# Mutations in a minibinder against CueR

A tyrosine on a helix of the HTH-type transcriptional regulator CueR offers its ring to the nonpolar side chains of a 79-residue minibinder. Around it, the target site mixes hydrophobic surface with acidic and basic residues.

Target sequence: MNIGDVAARSGLPAKTIRYYEDIGLICPNRSANGYRCFEERDLHKLAFLGRARALGFSIEDCRLLLGLYEDDSRASADVKQLAQAHLSKIEEKINDLEAMRATLSELITCCSGDNRPDCPILKDLSGECEDAG

Starting binder sequence: SGEEMRLRREFEALLRKFENTDDSDELDNYGMDIIITTKDLDSQELFRRFMRVAERKLRRGKNVKMLRHVMENARRFMQ

Co-folded model of the target and the binder:
Amino acid sequence: MNIGDVAARSGLPAKTIRYYEDIGLICPNRSANGYRCFEERDLHKLAFLGRARALGFSIEDCRLLLGLYEDDSRASADVKQLAQAHLSKIEEKINDLEAMRATLSELITCCSGDNRPDCPILKDLSGECEDAG
Amino acid sequence: SGEEMRLRREFEALLRKFENTDDSDELDNYGMDIIITTKDLDSQELFRRFMRVAERKLRRGKNVKMLRHVMENARRFMQ
Repeated sequence: MNIGDVAARSGLPAKTIRYYEDIGLICPNRSANGYRCFEERDLHKLAFLGRARALGFSIEDCRLLLGLYEDDSRASADVKQLAQAHLSKIEEKINDLEAMRATLSELITCCSGDNRPDCPILKDLSGECEDAG
Repeated sequence: SGEEMRLRREFEALLRKFENTDDSDELDNYGMDIIITTKDLDSQELFRRFMRVAERKLRRGKNVKMLRHVMENARRFMQ
């Protein structure tokens, strides 16, 4: 497969695939004429990377995951622990967003919605809101 | 060109987001997109601008490991 074929099949832009090669996440073979030659195994790695990045794994986490994926003796418990740690980070971000949503909902409820220039939403964001409390 | 102008606008938007975040995952994602966009523009000036912002953030002591990885990846890709 050439880079255009693997980009289409993996769903990754060709420039992203070149980036992954240059930083050492993938290492495709070169054909006799010097072009990148992607094998089915390379496609699987790229699809794996695309899914991991979509879940919010960092580039360096992806290095660890690929090392575990490529290791014939890999322990699925190690992969699960890395994924569980990442899920915990995601859950913390969800909790933070829920708190932000609750605070904004409260400020909206306290806002009179009239034509006055003073807005409790803007005052809270500036640190001057007296009506929210 | 129109494409170059669009990529420069994209770079500026990404750099602003990168500068304004202390979230490790966002630094990773914005940093990657900045590096790729800088390579597409083939601009050593924009690369140096990005590296200066990254170095300034690194001096603040937050996300040191992530910022070092992003900067190392930028050097690798821009060579």

The structures and effects on binding described here come from a prediction model, so they are presumably sensible estimates, but none is a measurement.

The tyrosine is target Y19, and the binder approaches it with helices 2 and 4. Each mutant is compared with the baseline, the best design so far, which at first is the starting sequence.

## D28→W

Binder D28, in helix 2, forms a salt bridge with target R53, rests against S58 and hydrogen-bonds to the backbone of I59. With tryptophan here, predicted binding is much weaker. The mutant cannot be placed reliably, probably because the bulky ring has neither the charge nor the hydrogen-bond acceptors of aspartate.

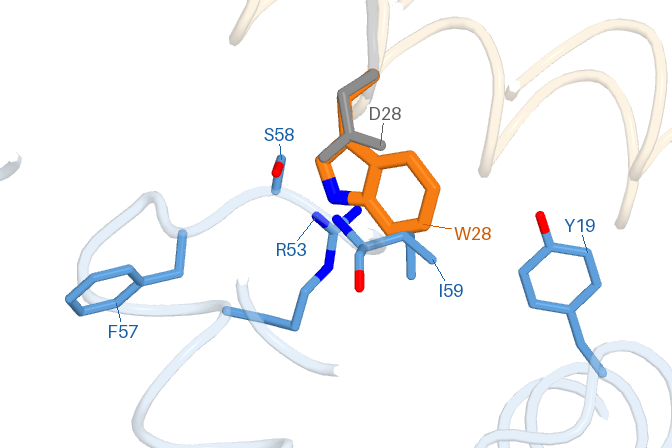
D28→W is overlaid on the baseline pose, with the old side chain gray, the new one orange and target residues, including R53, S58 and I59, blue. The close-ups each come from a single predicted structure, whose polar contacts are dashed; the discussion ignores those that don't recur across predictions.

## F77→K

In helix 4, binder F77 lies against target Y19 and D22. The change to lysine is predicted to be very harmful, and no dependable binding arrangement emerges. Lysine could in principle pair with D22, but a charge may be costly where a nonpolar group covers the tyrosine.

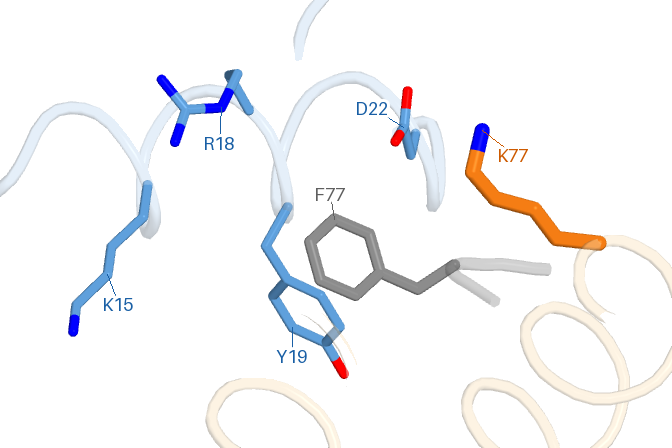
F77→K is laid onto the baseline pose near target K15, R18, Y19 and D22.

## N73→L

Leucine replaces binder N73, a helix 4 residue that touches target I23. The modelled interface deteriorates sharply, leaving the binder's position uncertain. Although I23 is hydrophobic, target E60 and R63 are also nearby, so a polar amide may suit this spot better.

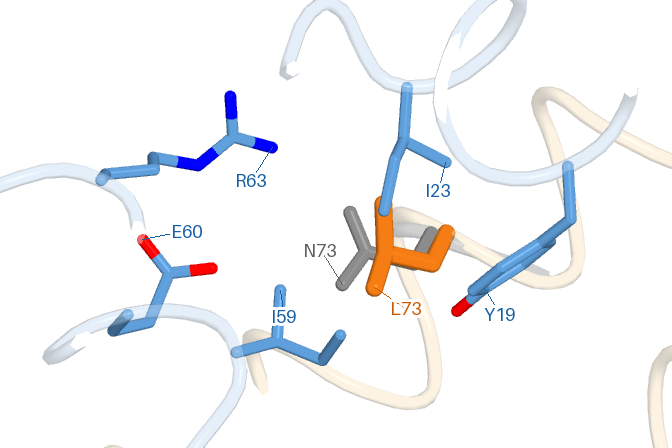
N73→L is superimposed on the baseline pose beside target I23, E60 and R63.

## I36→L

Binder I36, in helix 2, contacts target K15 and Y19. Predicted binding is weaker with its isomer leucine, and the new contacts cannot be assigned with confidence. Since size and hydrophobicity hardly change, the position of the side-chain branch probably matters.

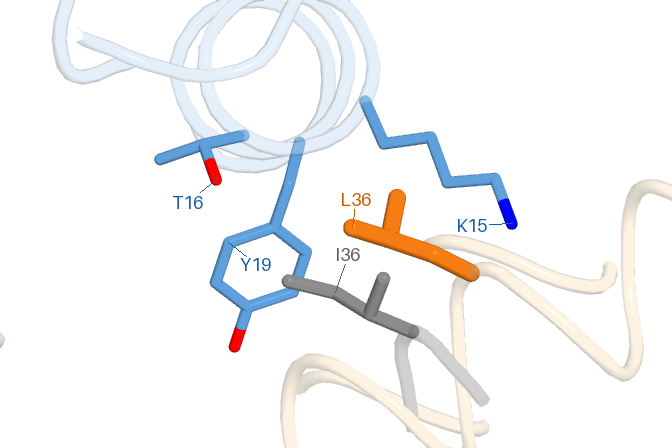
I36→L is shown with target K15, T16 and Y19.

## M32→L

From helix 2, binder M32 nestles against target Y19, Y20 and I59. Leucine is predicted to be very harmful, with no well-defined complex. Methionine is slender and flexible, and a shorter, forked side chain may be unable to reach between these residues.

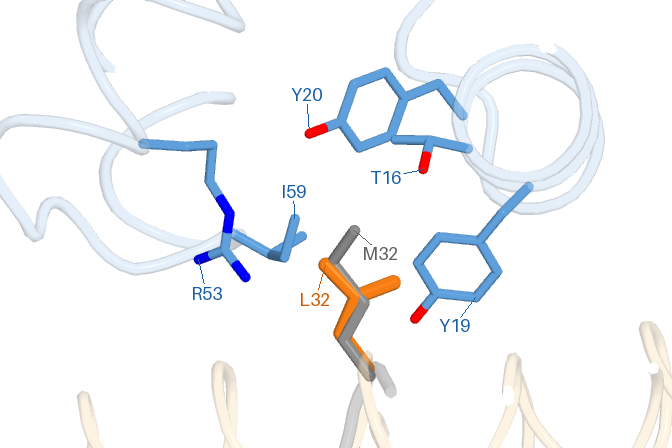
M32→L appears among target Y19, Y20, R53 and I59.

## M32→I

The same binder methionine, in contact with target Y19, Y20 and I59, now becomes isoleucine. Predicted binding is far weaker, and the docking is again uncertain. Taken with the leucine mutant, this suggests that the patch needs a particular shape as well as hydrophobicity.

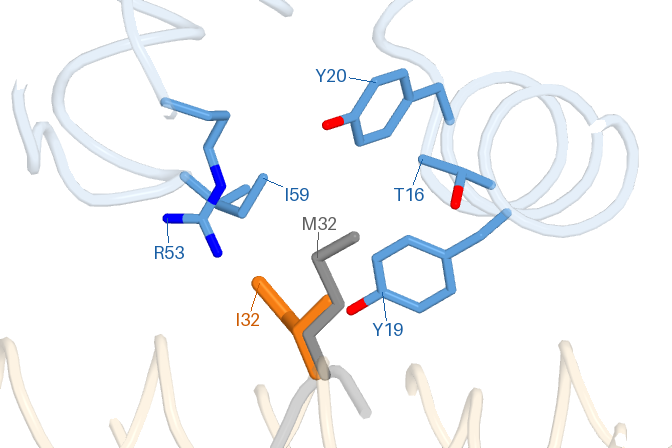
M32→I is drawn with target Y19, Y20, R53 and I59.

## D28→Q

Glutamine takes the place of binder D28, the partner of target R53, S58 and the I59 backbone. The modelled interface deteriorates greatly, and no trustworthy placement remains. Glutamine can still form hydrogen bonds, but it is neutral and longer, and either difference could spoil the fit.

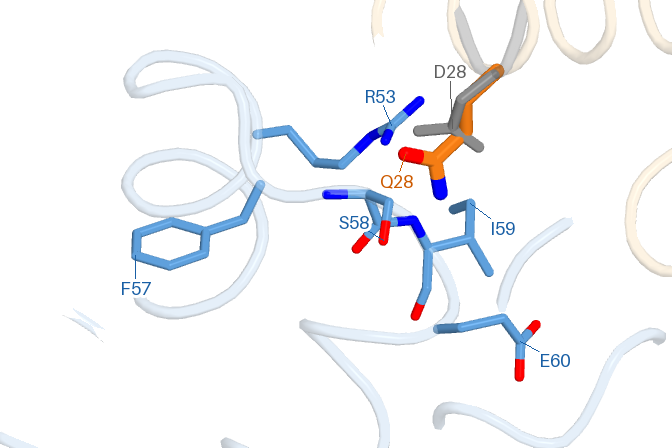
D28→Q is overlaid on the baseline pose near target R53, S58 and I59.

## D40→E

Binder D40, in helix 2, makes a salt bridge with target K15. With glutamate, predicted binding is stronger. E40 keeps the salt bridge, and over in helix 4, binder R76 gains packing against target I23. The longer side chain may let the charges meet while the binder settles a little differently. D40→E is carried forward into the baseline.

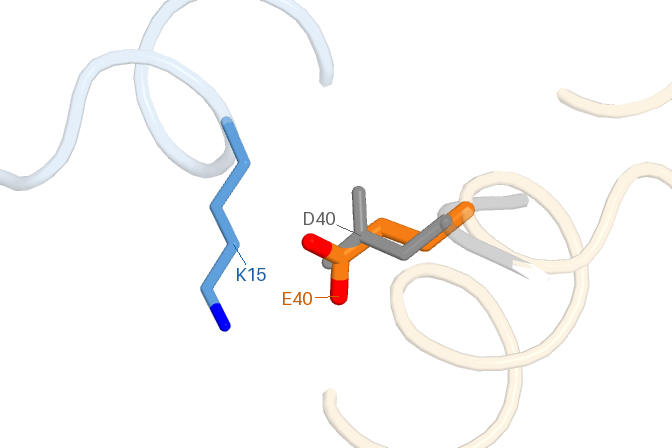
D40→E is shown beside target K15.

## F77→D

Aspartate replaces binder F77, whose ring meets target Y19 and D22. Predicted binding becomes much weaker, and the model cannot settle on a complex. As with lysine, a charge on this packing surface is the likely problem, here perhaps compounded by repulsion from D22.

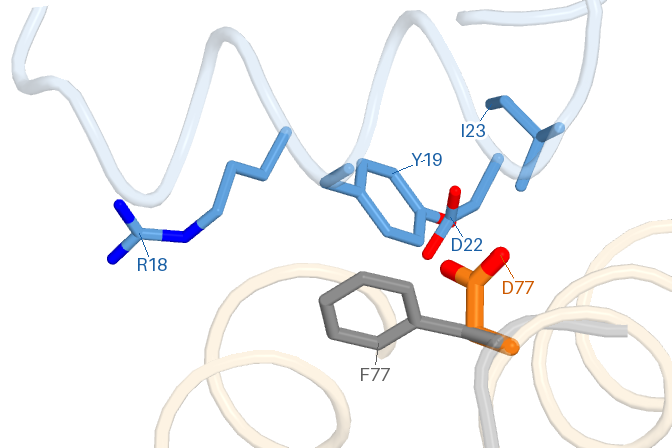
F77→D is laid onto the baseline pose with target R18, Y19, D22 and I23.

## D28→Y

This mutation puts tyrosine at binder D28, which pairs with target R53 and also engages S58 and the I59 backbone. It is predicted to be highly harmful, and the bound position is unresolved. Tryptophan, glutamine and tyrosine all add size and remove charge, which points to a need for a compact acid without separating the two properties.

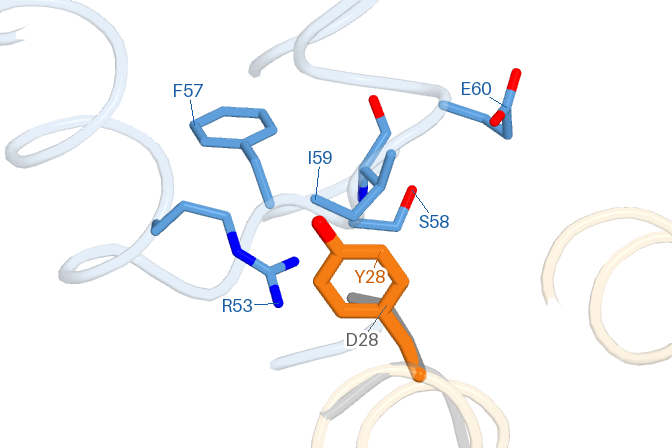
D28→Y is superimposed on the baseline pose beside target R53, S58 and I59.

## R76→P

Binder R76, in helix 4, leans on target I23 and hydrogen-bonds to its backbone, while sitting near the like charge of target R63. With proline, the modelled interface deteriorates severely and has no reliable geometry. Proline cannot donate that hydrogen bond, and it probably distorts the helix too.

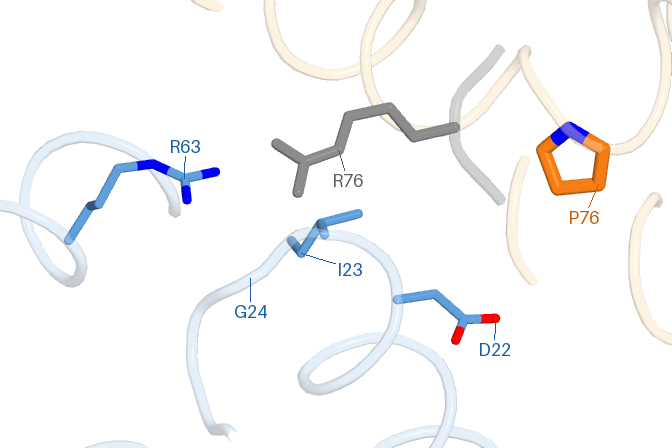
R76→P is overlaid on the baseline pose near target D22, I23 and R63.

## I35→T

Threonine replaces binder I35, a helix 2 residue that touches target Y19. The mutation is predicted to be helpful. T35 still lies against Y19, so the contacts do not explain the gain. Possibly a smaller, more polar side chain with similar branching sits more comfortably by the ring. I35→T joins D40→E in the baseline.

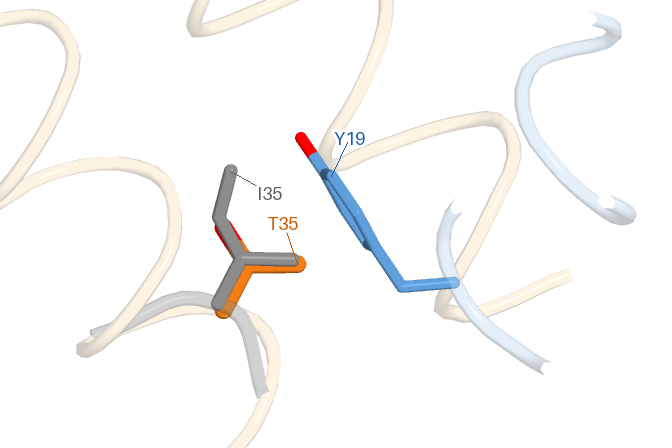
I35→T appears next to target Y19.

## I36→Q

Binder I36, resting against target K15 and Y19, is changed to glutamine. Predicted binding is far weaker, and the new contacts are uncertain. A flexible polar side chain is probably a poor substitute for compact hydrophobic packing. Together with leucine, it suggests that both the shape and the nonpolar character of isoleucine count.

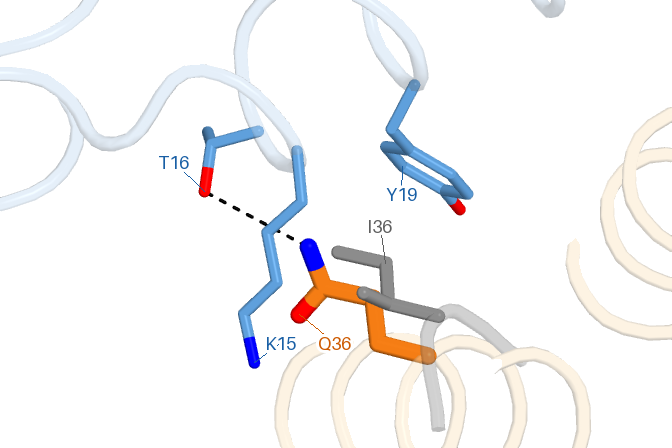
I36→Q is drawn with target K15, T16 and Y19.

## H69→W

In helix 4, binder H69 contacts target E60. Tryptophan is predicted to be very harmful. W69 still touches E60, so the contacts alone give no reason for the loss. The larger, more hydrophobic ring may fit poorly beside an acidic side chain.

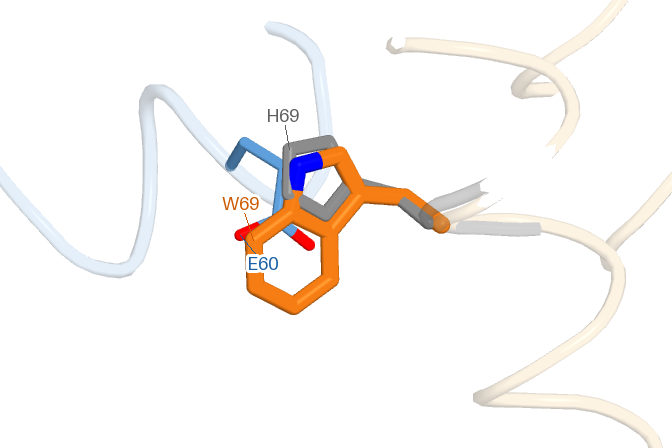
H69→W is shown beside target E60.

## E40→W

Binder E40, the salt-bridge partner of target K15, becomes tryptophan. The modelled interface deteriorates greatly. W40 lies against K15, but the charge pairing is gone. Both aspartate and glutamate can supply that pairing, and contact with a large ring apparently does not make up for it.

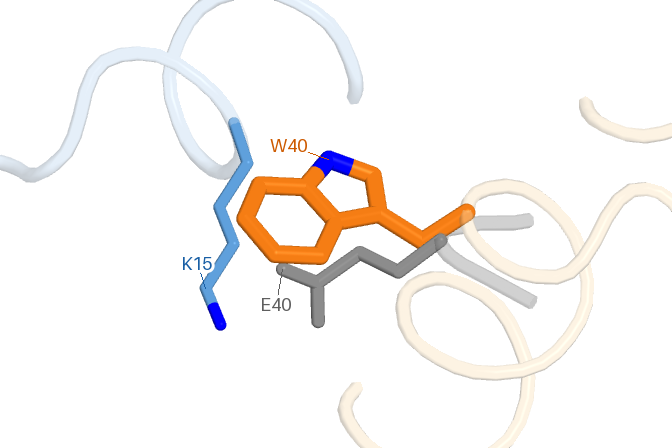
E40→W appears with target K15.

## R76→I

Isoleucine replaces binder R76, which touches target I23 and bonds to its backbone, close to target R63. Predicted binding is much weaker, with no credible docking. Isoleucine is far more compatible with a helix than proline is, so the shared loss of arginine's reach and hydrogen bond likely outweighs any relief from charge repulsion.

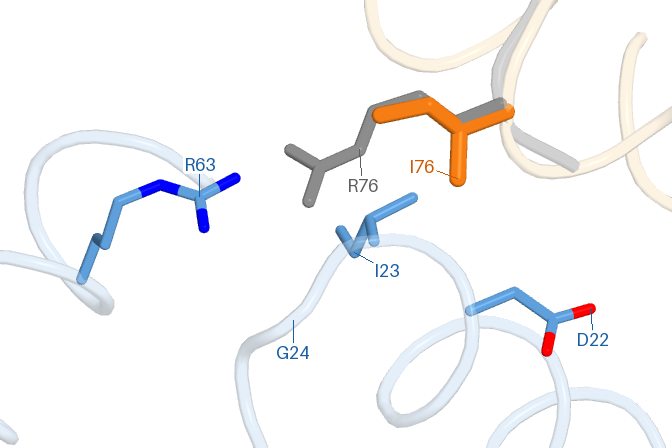
R76→I is laid onto the baseline pose near target D22, I23 and R63.

## F77→V

Binder F77, lying against target Y19 and D22, is changed to valine. The modelled interface improves. V77 touches the same residues, so an aromatic ring appears unnecessary. Unlike lysine and aspartate, valine keeps the position nonpolar, and its smaller size may ease the fit, although the contacts do not show why it surpasses phenylalanine. F77→V is carried forward.

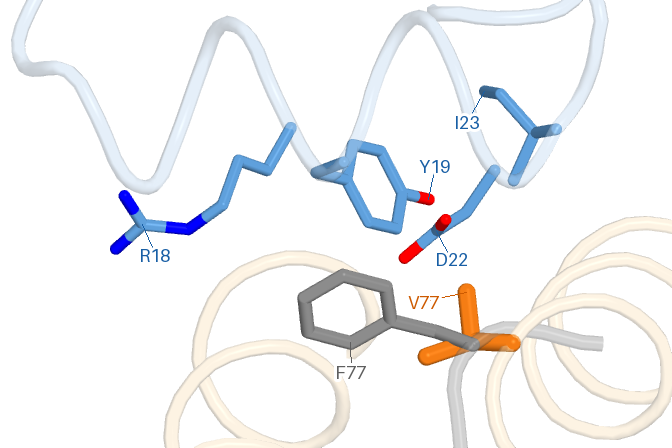
F77→V is shown with target R18, Y19, D22 and I23.

## D40→E, I35→T and F77→V together

The best design overall carries these three mutations: SGEEMRLRREFEALLRKFENTDDSDELDNYGMDITITTKELDSQELFRRFMRVAERKLRRGKNVKMLRHVMENARRVMQ

Its predicted binding is much stronger than that of the starting design, and its interface is modelled with confidence. Most of the starting contacts persist. Binder N73 now also hydrogen-bonds to target E60 and R63, a change that cannot be assigned to any one mutation. The salt bridge from binder E40 to target K15 is not among the final contacts, so its lasting role is uncertain.

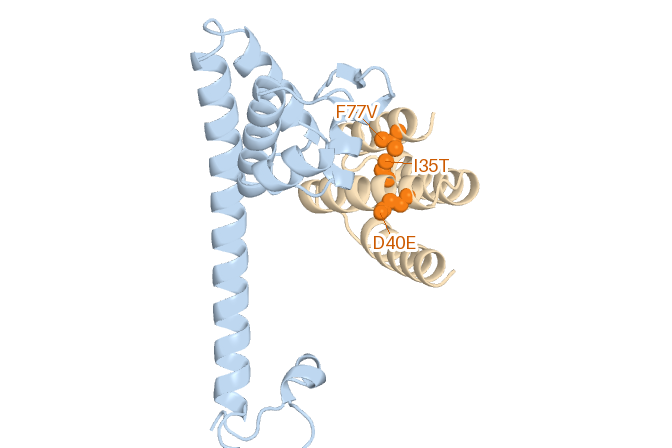
The final complex shows the target in pale blue and the binder in pale orange, with side chains that differ from the start as orange spheres.

## What CueR wants from a binder

Around target Y19, the predictions favor side chains of particular shapes: flexible methionine at binder position 32, isoleucine at 36, threonine over isoleucine at 35, and a nonpolar residue at 77, where valine does better than phenylalanine.

Among the polar contacts, they favor aspartate at binder position 28 for target R53 and the I59 backbone, asparagine at 73 near target I23, E60 and R63, and arginine at 76 for the target I23 backbone. Glutamate is preferred at binder position 40, and histidine over tryptophan at 69. Binder D23 pairs with target K93, binder D25 with target K89 and K93, and binder N29 hydrogen-bonds to target R53, though no mutant tests these contacts.

The predictions argue against large aromatic replacements at binder positions 28, 40 and 69, charge at 77, branching at 32, and trading the polar groups at 73 and 76 for nonpolar ones. Even conservative swaps at 32 and 36 are expected to weaken binding, so a side chain there needs to match the target's shape as well as its chemistry.